Side-chain changes in a nanobody modelled against bacterial glutaredoxin

Target, bacterial glutaredoxin: MNDELKTKLDSLISQSQVMLFIKGTPEMPQCGFSARAMEMLIDAGIYFESFDILSDEDVRQGLKEYKSWPTYPQLYVKGELMGGVDIMQEMLEEGEFDELKEKLS

Starting nanobody, numbered sequentially along the chain: QVQLVETGGGLVQPGGSLRLSCTASGFTFSSYPVTWYRQAPGKQRELVAVIRRKSGKTNYTDSVRGRFTISRDNTKNMVYLQMNSLKPEDTAVYYCNVIANDSWGQGTQVTVSS

The two are predicted to dock like this:
């Protein structure tokens, strides 16, 4: 992975305190897992930004390798990977998004 | 911000075992989901395992599934990572943290070599 791509990935990961890498956009999700991930954040009232990994194949493949996580969606909080849709579903069930919202305010 | 303390690392042979411990100052630690991460030299910090705060449900990265077990003892305000069948590729500094916490502990070094 070249240094230009590493720099871009770091910038995207840190673009927002809560950053979601998904297939599609919040307005037009392209995958049920991606739709579910963004719905959980919206319903929790958590501000997030997103990147459509279908829009950039270098980002799509590079981020899997860079963070050793092979699937999408990917949720990042303050630059750290939290996991994908299965972990997010568990976070919702545990009330952890409410706690996250409080920590970010 | 929560301050984390990691202990239990060391030098072991391939196939060996270690148990890492994680605690936080202030003793509110048991109210948080806890994630173990690791960082090998020259590599990015990667997620290893997570345990939920209420249910105790766990998730693992594929490379450690079946070999590592994260667990929690709320009465001691402790989280553990039991690492079995260790491989040289598990060599890293291991950290624990909670969601949205900017303060990292010093970590604990695990070295797997013959």
């Amino acid at each position: 992975m070249n240094d230009e791509l590493k720099t871009k990935l770091d910038s995207l990961i840190s673009q927002s305190q809560v950053m979601l890498f998904i297939k599609g956009t919040p307005e037009m999700p392209q995958c049920g897992f991606s739709a579910r991930a963004m719905e959980m954040l919206i319903d929790a009232g958590i501000y997030f930004e997103s990147f459509d990994i279908l829009s950039d194949e270098d980002v799509r493949q590079g981020l899997k390798e860079y963070k050793s996580w092979p699937t999408y969606p990917q949720l990042y909080v303050k630059g750290e990977l939290m996991g994908g849709v299965d972990i997010m579903q568990e976070m919702l069930e545990e009330g952890e998004f409410d706690e996250l919202k409080e920590k970010l305010s | 911000q929560v301050q984390l303390v990691e202990t239990g690392g060391g030098l072991v042979q391939p196939g060996g075992s270690l148990r890492l411990s994680c605690t936080a100052s202030g003793f509110t630690f048991s109210s948080y989901p806890v994630t173990w991460y690791r960082q090998a030299p020259g590599k990015q910090r990667e997620l290893v395992a997570v345990i939920r705060r209420k249910s105790g449900k766990t998730n693992y990265t594929d490379s450690v599934r079946g070999r590592f077990t994260i667990s929690r003892d709320n009465t001691k305000n402790m989280v553990y990572l039991q690492m079995n069948s260790l491989k040289p590729e598990d060599t890293a500094v291991y950290y624990c943290n909670v969601i949205a916490n900017d303060s990292w502990g010093q970590g604990t070094q695990v070295t797997v070599s013959s």

All structures were computed, and each effect came from comparing predicted interfaces rather than from measurement.

Upon Lys54His + Asp102Glu, the complex was predicted to form more readily than with the starting design. Binder position 54, in CDR2, kept its backbone hydrogen bond to target Glu94, although histidine lay less closely against that residue. In CDR3, the longer Glu102 still touched target Lys78 but lacked the aspartate's salt bridge, and binder Ala100 gained contact with the same lysine. These contacts did not clearly explain the gain or assign it to either change. This candidate became the incumbent, the best design so far.

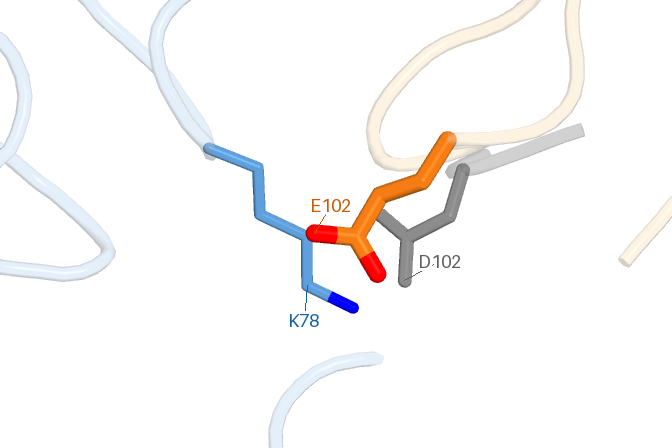
Asp102Glu beside target Lys78, with the old side chain in gray, the new one in orange and the target residue in blue. The close-ups each come from a single predicted structure, whose polar contacts are dashed; a bond that most other predictions lack is treated as absent in the text.

With Pro33Gly + Asn59Asp in place, the binder appeared in the model to outbind the incumbent. Proline in CDR1 had rested against target Glu96, whereas glycine hardly reached it. In CDR2, Asp59 stayed against target Ile87 but traded a hydrogen bond to target Glu90 for a nearby like charge, normally a cost. Meanwhile, binder Arg53 gained contact with target Glu96 and a hydrogen bond to the backbone of target Gly95. Removing the proline ring may have let the loops settle closer, though the pairing left this uncertain. Both changes were carried forward.

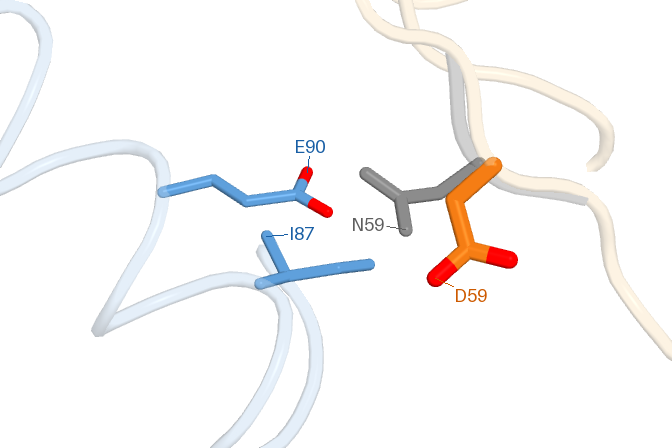
Asn59Asp with target Ile87 and Glu90.

Gly33Pro + Glu102Asp was flagged for a large predicted loss of affinity. These two reversions restored the proline's contact with target Glu96 and the aspartate's salt bridge to target Lys78, while binder Ala100 lost its contact with that lysine. Recovering direct contacts was evidently not enough, and the incumbent was retained.

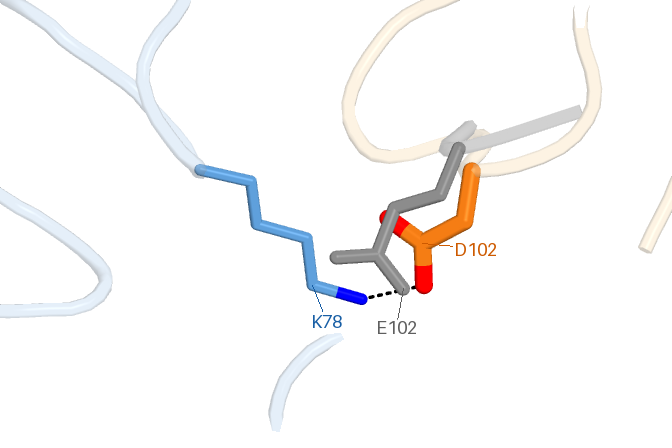
Glu102Asp with target Lys78.

The Tyr32Pro + Ser55Asp candidate was predicted to lower affinity sharply, and it could not be placed reliably on the target. In the incumbent, Tyr32 of CDR1 lay against target Glu99, and Ser55 of CDR2 hydrogen-bonded to target Glu94 through both backbone and side chain. Proline removed an aromatic surface and restricted the backbone, while aspartate would have brought a negative charge next to a glutamate. Either could have been responsible, and neither was kept.

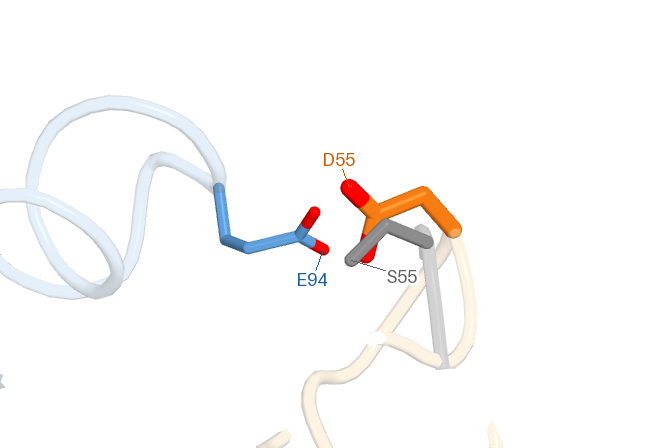
Ser55Asp with target Glu94.

The Lys57Arg + Ala100Tyr candidate was predicted to bind far less tightly than the incumbent and yielded no dependable complex. Binder Lys57, in CDR2, had formed a salt bridge with target Glu93, and Ala100 had sat against target Lys78 and Lys103. Arginine preserved the charge, so crowding by the much larger tyrosine was the more obvious suspect, but the two were not separated.

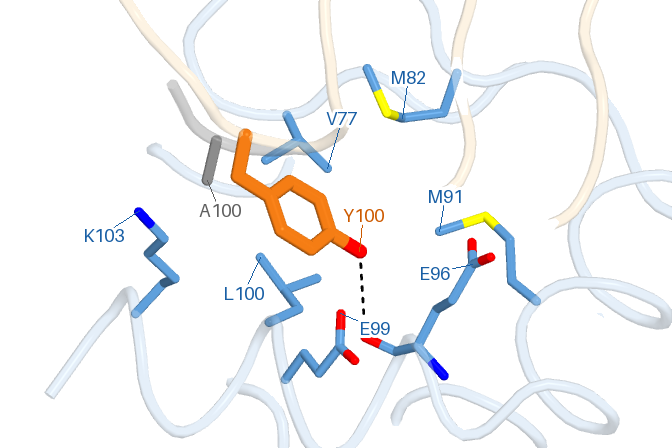
Ala100Tyr among target residues including Val77, Met82, Leu100 and Lys103.

With Arg52Thr + Arg53Gln, the binder was expected to bind much less tightly. Both CDR2 arginines had paired with acidic helix residues of the target, Arg52 with Glu96 and Arg53 with Glu99. Thr52 touched target Glu90 and hydrogen-bonded to Glu94, while Gln53 made backbone hydrogen bonds to target Glu94 and Glu96. Both salt bridges disappeared, as did the one from binder Lys57 to target Glu93. Neutral hydrogen bonds seemed a poor substitute for positive charge on this surface.

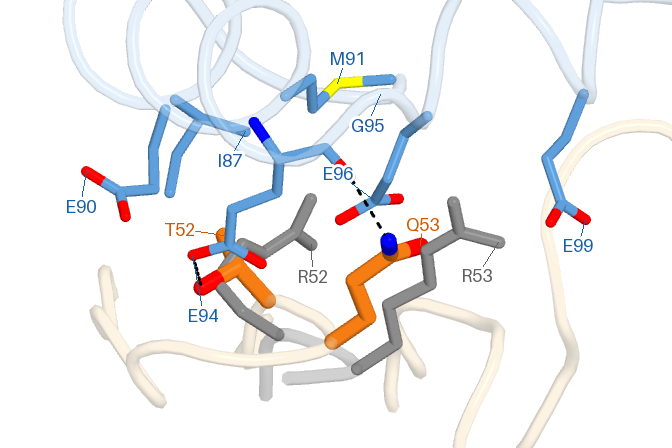
Arg52Thr + Arg53Gln with target residues including Glu90, Glu94, Glu96 and Glu99.

Upon Tyr32Thr + Gly33Ser, the complex was predicted to form far less readily. Each new hydroxyl found a partner, Thr32 hydrogen-bonding to target Glu99 and Ser33 to target Glu96. However, binder framework residues Tyr37 and Leu47 lost their contacts with target Leu81, and binder Lys57 lost its salt bridge. The local gains in CDR1 may have come with a shift that loosened the wider interface.

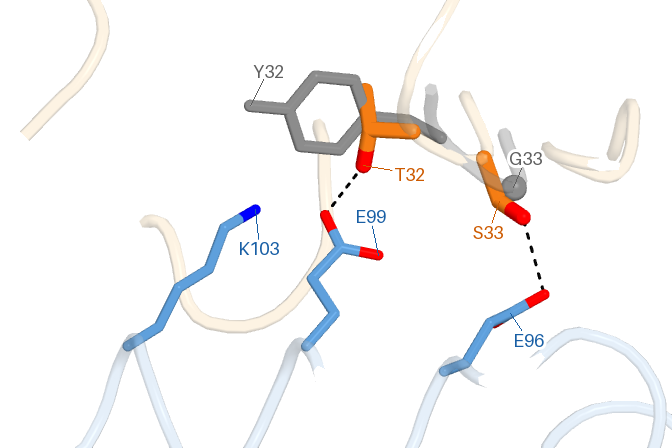
Tyr32Thr + Gly33Ser with target Glu96, Glu99 and Lys103.

With Arg53Ser alone in place, the binder appeared in the model to fall far short of the incumbent. The arginine had hydrogen-bonded to the backbone of target Glu94 and Gly95, lain against Glu96 and formed a salt bridge with Glu99. Serine offered only a hydrogen bond to target Glu94, and a new backbone bond from binder Gly33 to target Glu96 did not compensate. This single change established the value of Arg53, probably through both its reach and its charge.

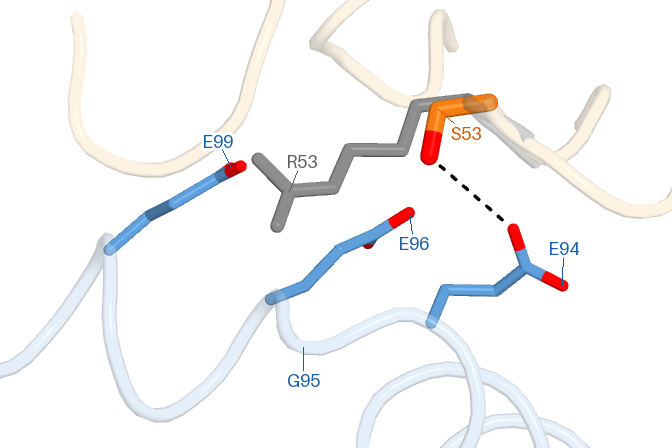
Arg53Ser with target Glu94, Gly95, Glu96 and Glu99.

Ser55Ile + Asp59His was predicted to leave affinity about unchanged. Ile55 gave up the serine's hydrogen bonds to target Glu94 and made no lasting contact. His59 stayed against target Ile87 and replaced the like-charge approach to Glu90 with a hydrogen bond. Binder Arg52 gained contact with target Met91 and a salt bridge to Glu94, while binder Arg53 lost its contacts with target Gly95 and Glu96. Gains and losses may have cancelled, and the incumbent stood.

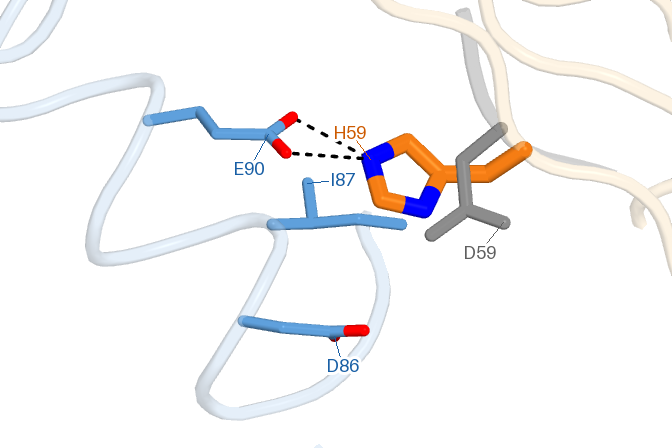
Asp59His with target Asp86, Ile87 and Glu90.

The Ser55Gly candidate was predicted to enhance affinity. Glycine also lost the hydrogen bonds to target Glu94 and had no persistent contact of its own, but its neighbors adjusted. Binder His54 exchanged its backbone bond to target Glu94 for one from its side chain, Arg52 reached target Met91, and Lys57 reached target Glu90, although a few other contacts lapsed. The flexibility of glycine may have let CDR2 fit the helix better. This candidate became the incumbent.

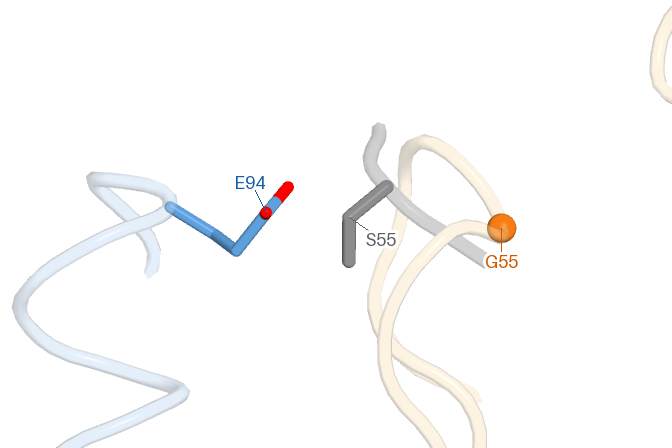
Ser55Gly with target Glu94.

The Gly33Pro candidate was predicted to bind far less tightly than the new incumbent, and its position on the target was uncertain. Tested alone this time, proline was sufficient for a large loss. Since the binder's glycine only grazed target Glu96, its value probably lay in the space or backbone freedom it provided.

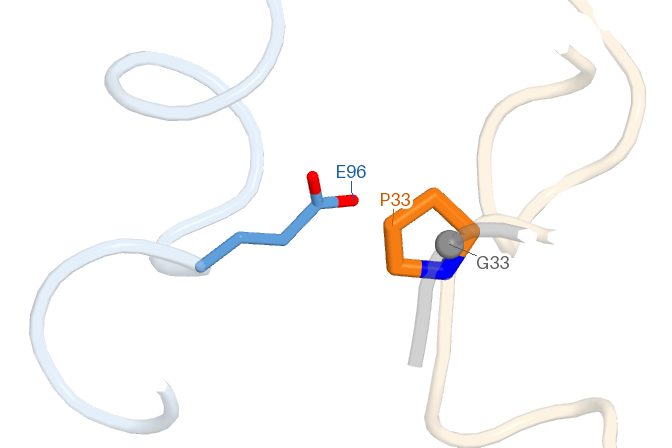
Gly33Pro with target Glu96.

With Val50Pro + Arg53Ile, the binder was expected to bind much less tightly, and no reliable arrangement emerged. Val50, in CDR2, had made a hydrophobic contact with target Ile87, and proline may have distorted the backbone there. Isoleucine could not reproduce the arginine's salt bridge to target Glu99. The loss agreed with the Arg53Ser result but left the effect of Val50Pro unresolved.

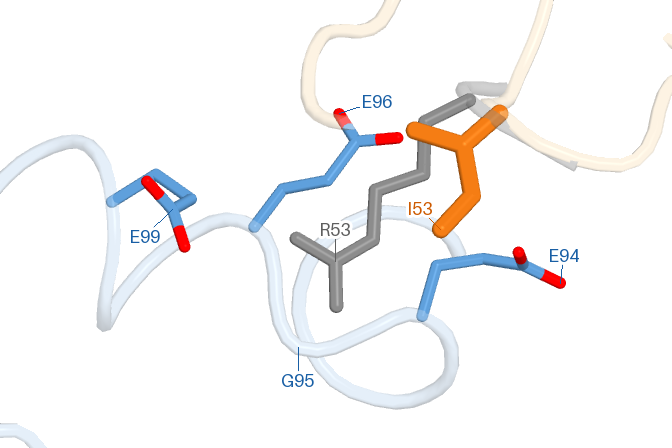
Arg53Ile laid onto the earlier design's pose, with target Glu94, Gly95, Glu96 and Glu99.

Upon Gly33His + Ile99Leu, the complex was predicted to form far less readily, and its geometry was poorly defined. Binder Ile99, in CDR3, had nestled against a hydrophobic patch of target Val77, Met82 and Leu100. Leucine kept that chemistry but branched differently, while histidine added a ring where glycine had left room near target Glu96. Either could have spoiled the fit.

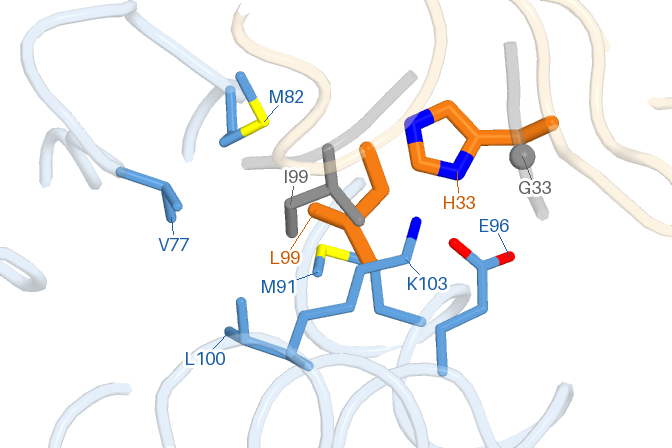
Gly33His + Ile99Leu with target residues including Val77, Met82, Glu96 and Leu100.

With Thr58Asn + Ala100Val in place, the modelled binder appeared far weaker than the incumbent and had no well-supported placement. Thr58, in CDR2, had been only marginally in contact with target Glu90, whereas Ala100 lay against target Lys78 and Lys103. As with tyrosine, a larger side chain at binder position 100 accompanied a loss, which suggested limited room, though neither was tested alone.

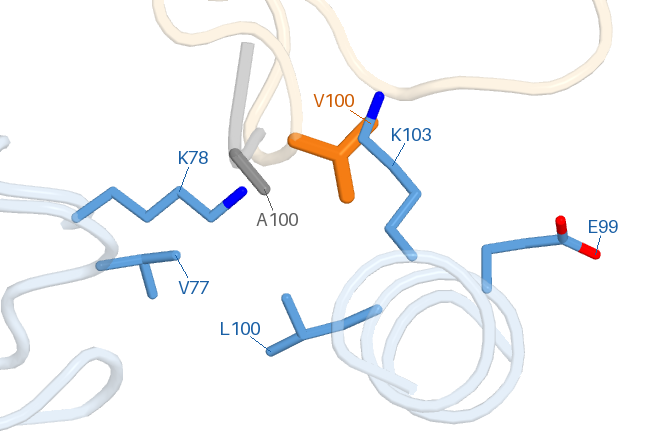
Ala100Val laid onto the earlier design's pose, with target residues including Val77, Lys78, Leu100 and Lys103.

Gly33Asn was flagged for a large predicted loss of affinity, again without a trustworthy complex. Asparagine could in principle have hydrogen-bonded to target Glu96, and it lacked the rigid ring of proline. Together with the proline, serine and histidine candidates, it suggested that binder position 33 was best left without a side chain.

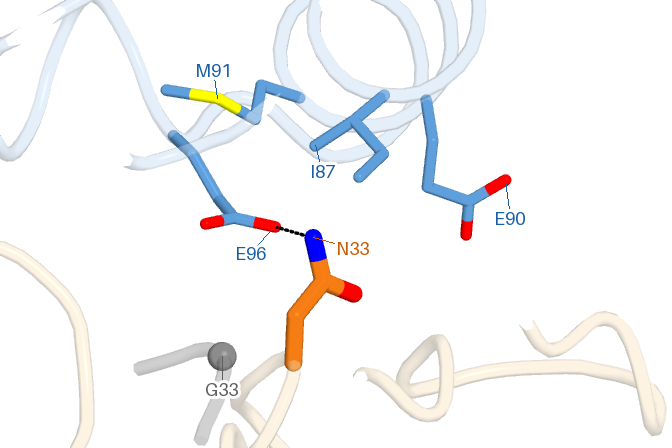
Gly33Asn with target Ile87, Glu90, Met91 and Glu96.

The Arg52Ser + Thr58Arg candidate was predicted to lower affinity greatly and could not be positioned with confidence. Binder Arg52 had lain along target Glu90, Met91, Glu94 and Glu96, forming a salt bridge with the last, and serine was too short to span these residues. The arginine at position 58 preserved the net charge of the binder but did not rescue it. This suggested that the location of the charge mattered, although Thr58Arg may have carried its own cost.

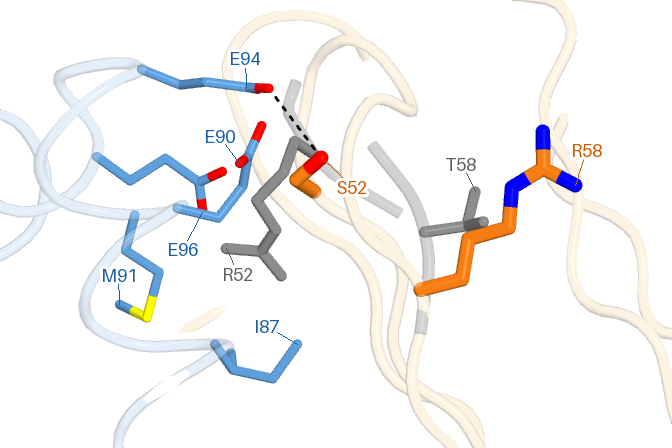
Arg52Ser + Thr58Arg with target Ile87, Glu90, Met91, Glu94 and Glu96.

The Tyr32Phe + Arg53Ser candidate was predicted to bind far less tightly than the incumbent, with no credible placement. Phenylalanine kept the ring that had lain against target Glu99 and Lys103 and lacked only the hydroxyl. Arg53Ser had already caused a large loss alone, so this result said little about binder position 32.

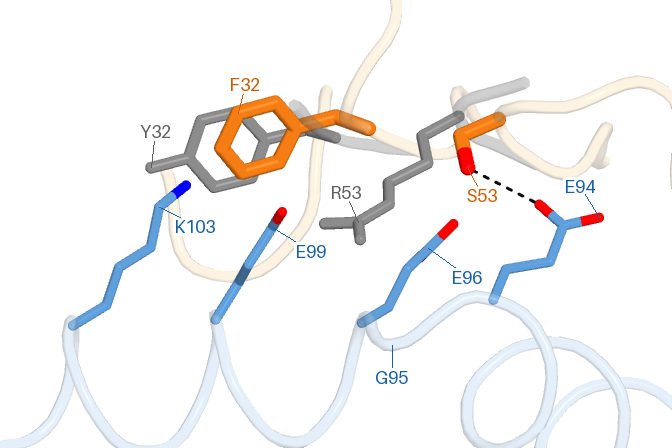
Tyr32Phe + Arg53Ser with target Glu94, Gly95, Glu96, Glu99 and Lys103.

The best design overall carried Pro33Gly + Lys54His + Ser55Gly + Asn59Asp + Asp102Glu. It was predicted to bind far better than the starting nanobody, through a confidently modelled interface.

Final sequence: QVQLVETGGGLVQPGGSLRLSCTASGFTFSSYGVTWYRQAPGKQRELVAVIRRHGGKTDYTDSVRGRFTISRDNTKNMVYLQMNSLKPEDTAVYYCNVIANESWGQGTQVTVSS

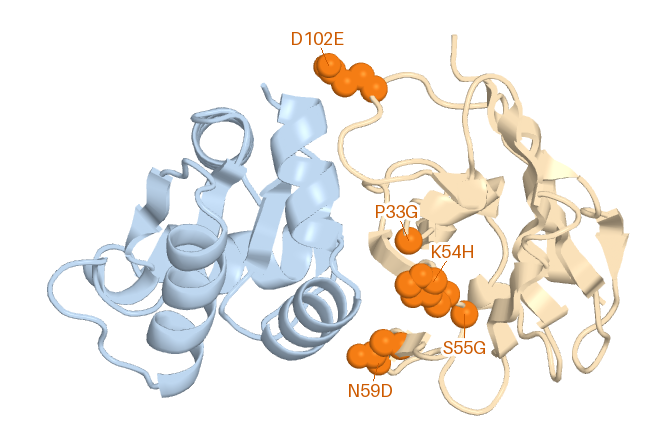
The final complex, with the target in pale blue, the binder in pale orange and the side chains that differ from the start as orange spheres.

The predictions favored long, positively charged CDR2 side chains against the target's acidic helical surface. Binder Arg53, paired with target Glu99, had the most direct support, while Arg52 paired with target Glu96 and Lys57 with target Glu93 and Glu94. Glycine was favored at binder positions 33 and 55, apparently because it let neighbors such as His54 make the contacts.

The favored design also placed hydrophobic binder side chains on the target's nonpolar residues: Ile99 on Val77, Met82 and Leu100, Val50 on Ile87, and Leu47 on Trp69, Leu81 and Met82. Binder Tyr32 and the small Ala100 met target Lys103, and binder Glu102 formed a salt bridge with target Lys78 in the final model. In the binder framework, Arg45, Tyr37 and Trp104 gathered around target Glu80, though none was varied. The predictions argued against any of the tested side chains at binder position 33 and against short or neutral replacements for Arg53. On the weaker evidence of paired changes, they also disfavored replacing Arg52 or Tyr32, enlarging Ala100 and placing an acid at position 55.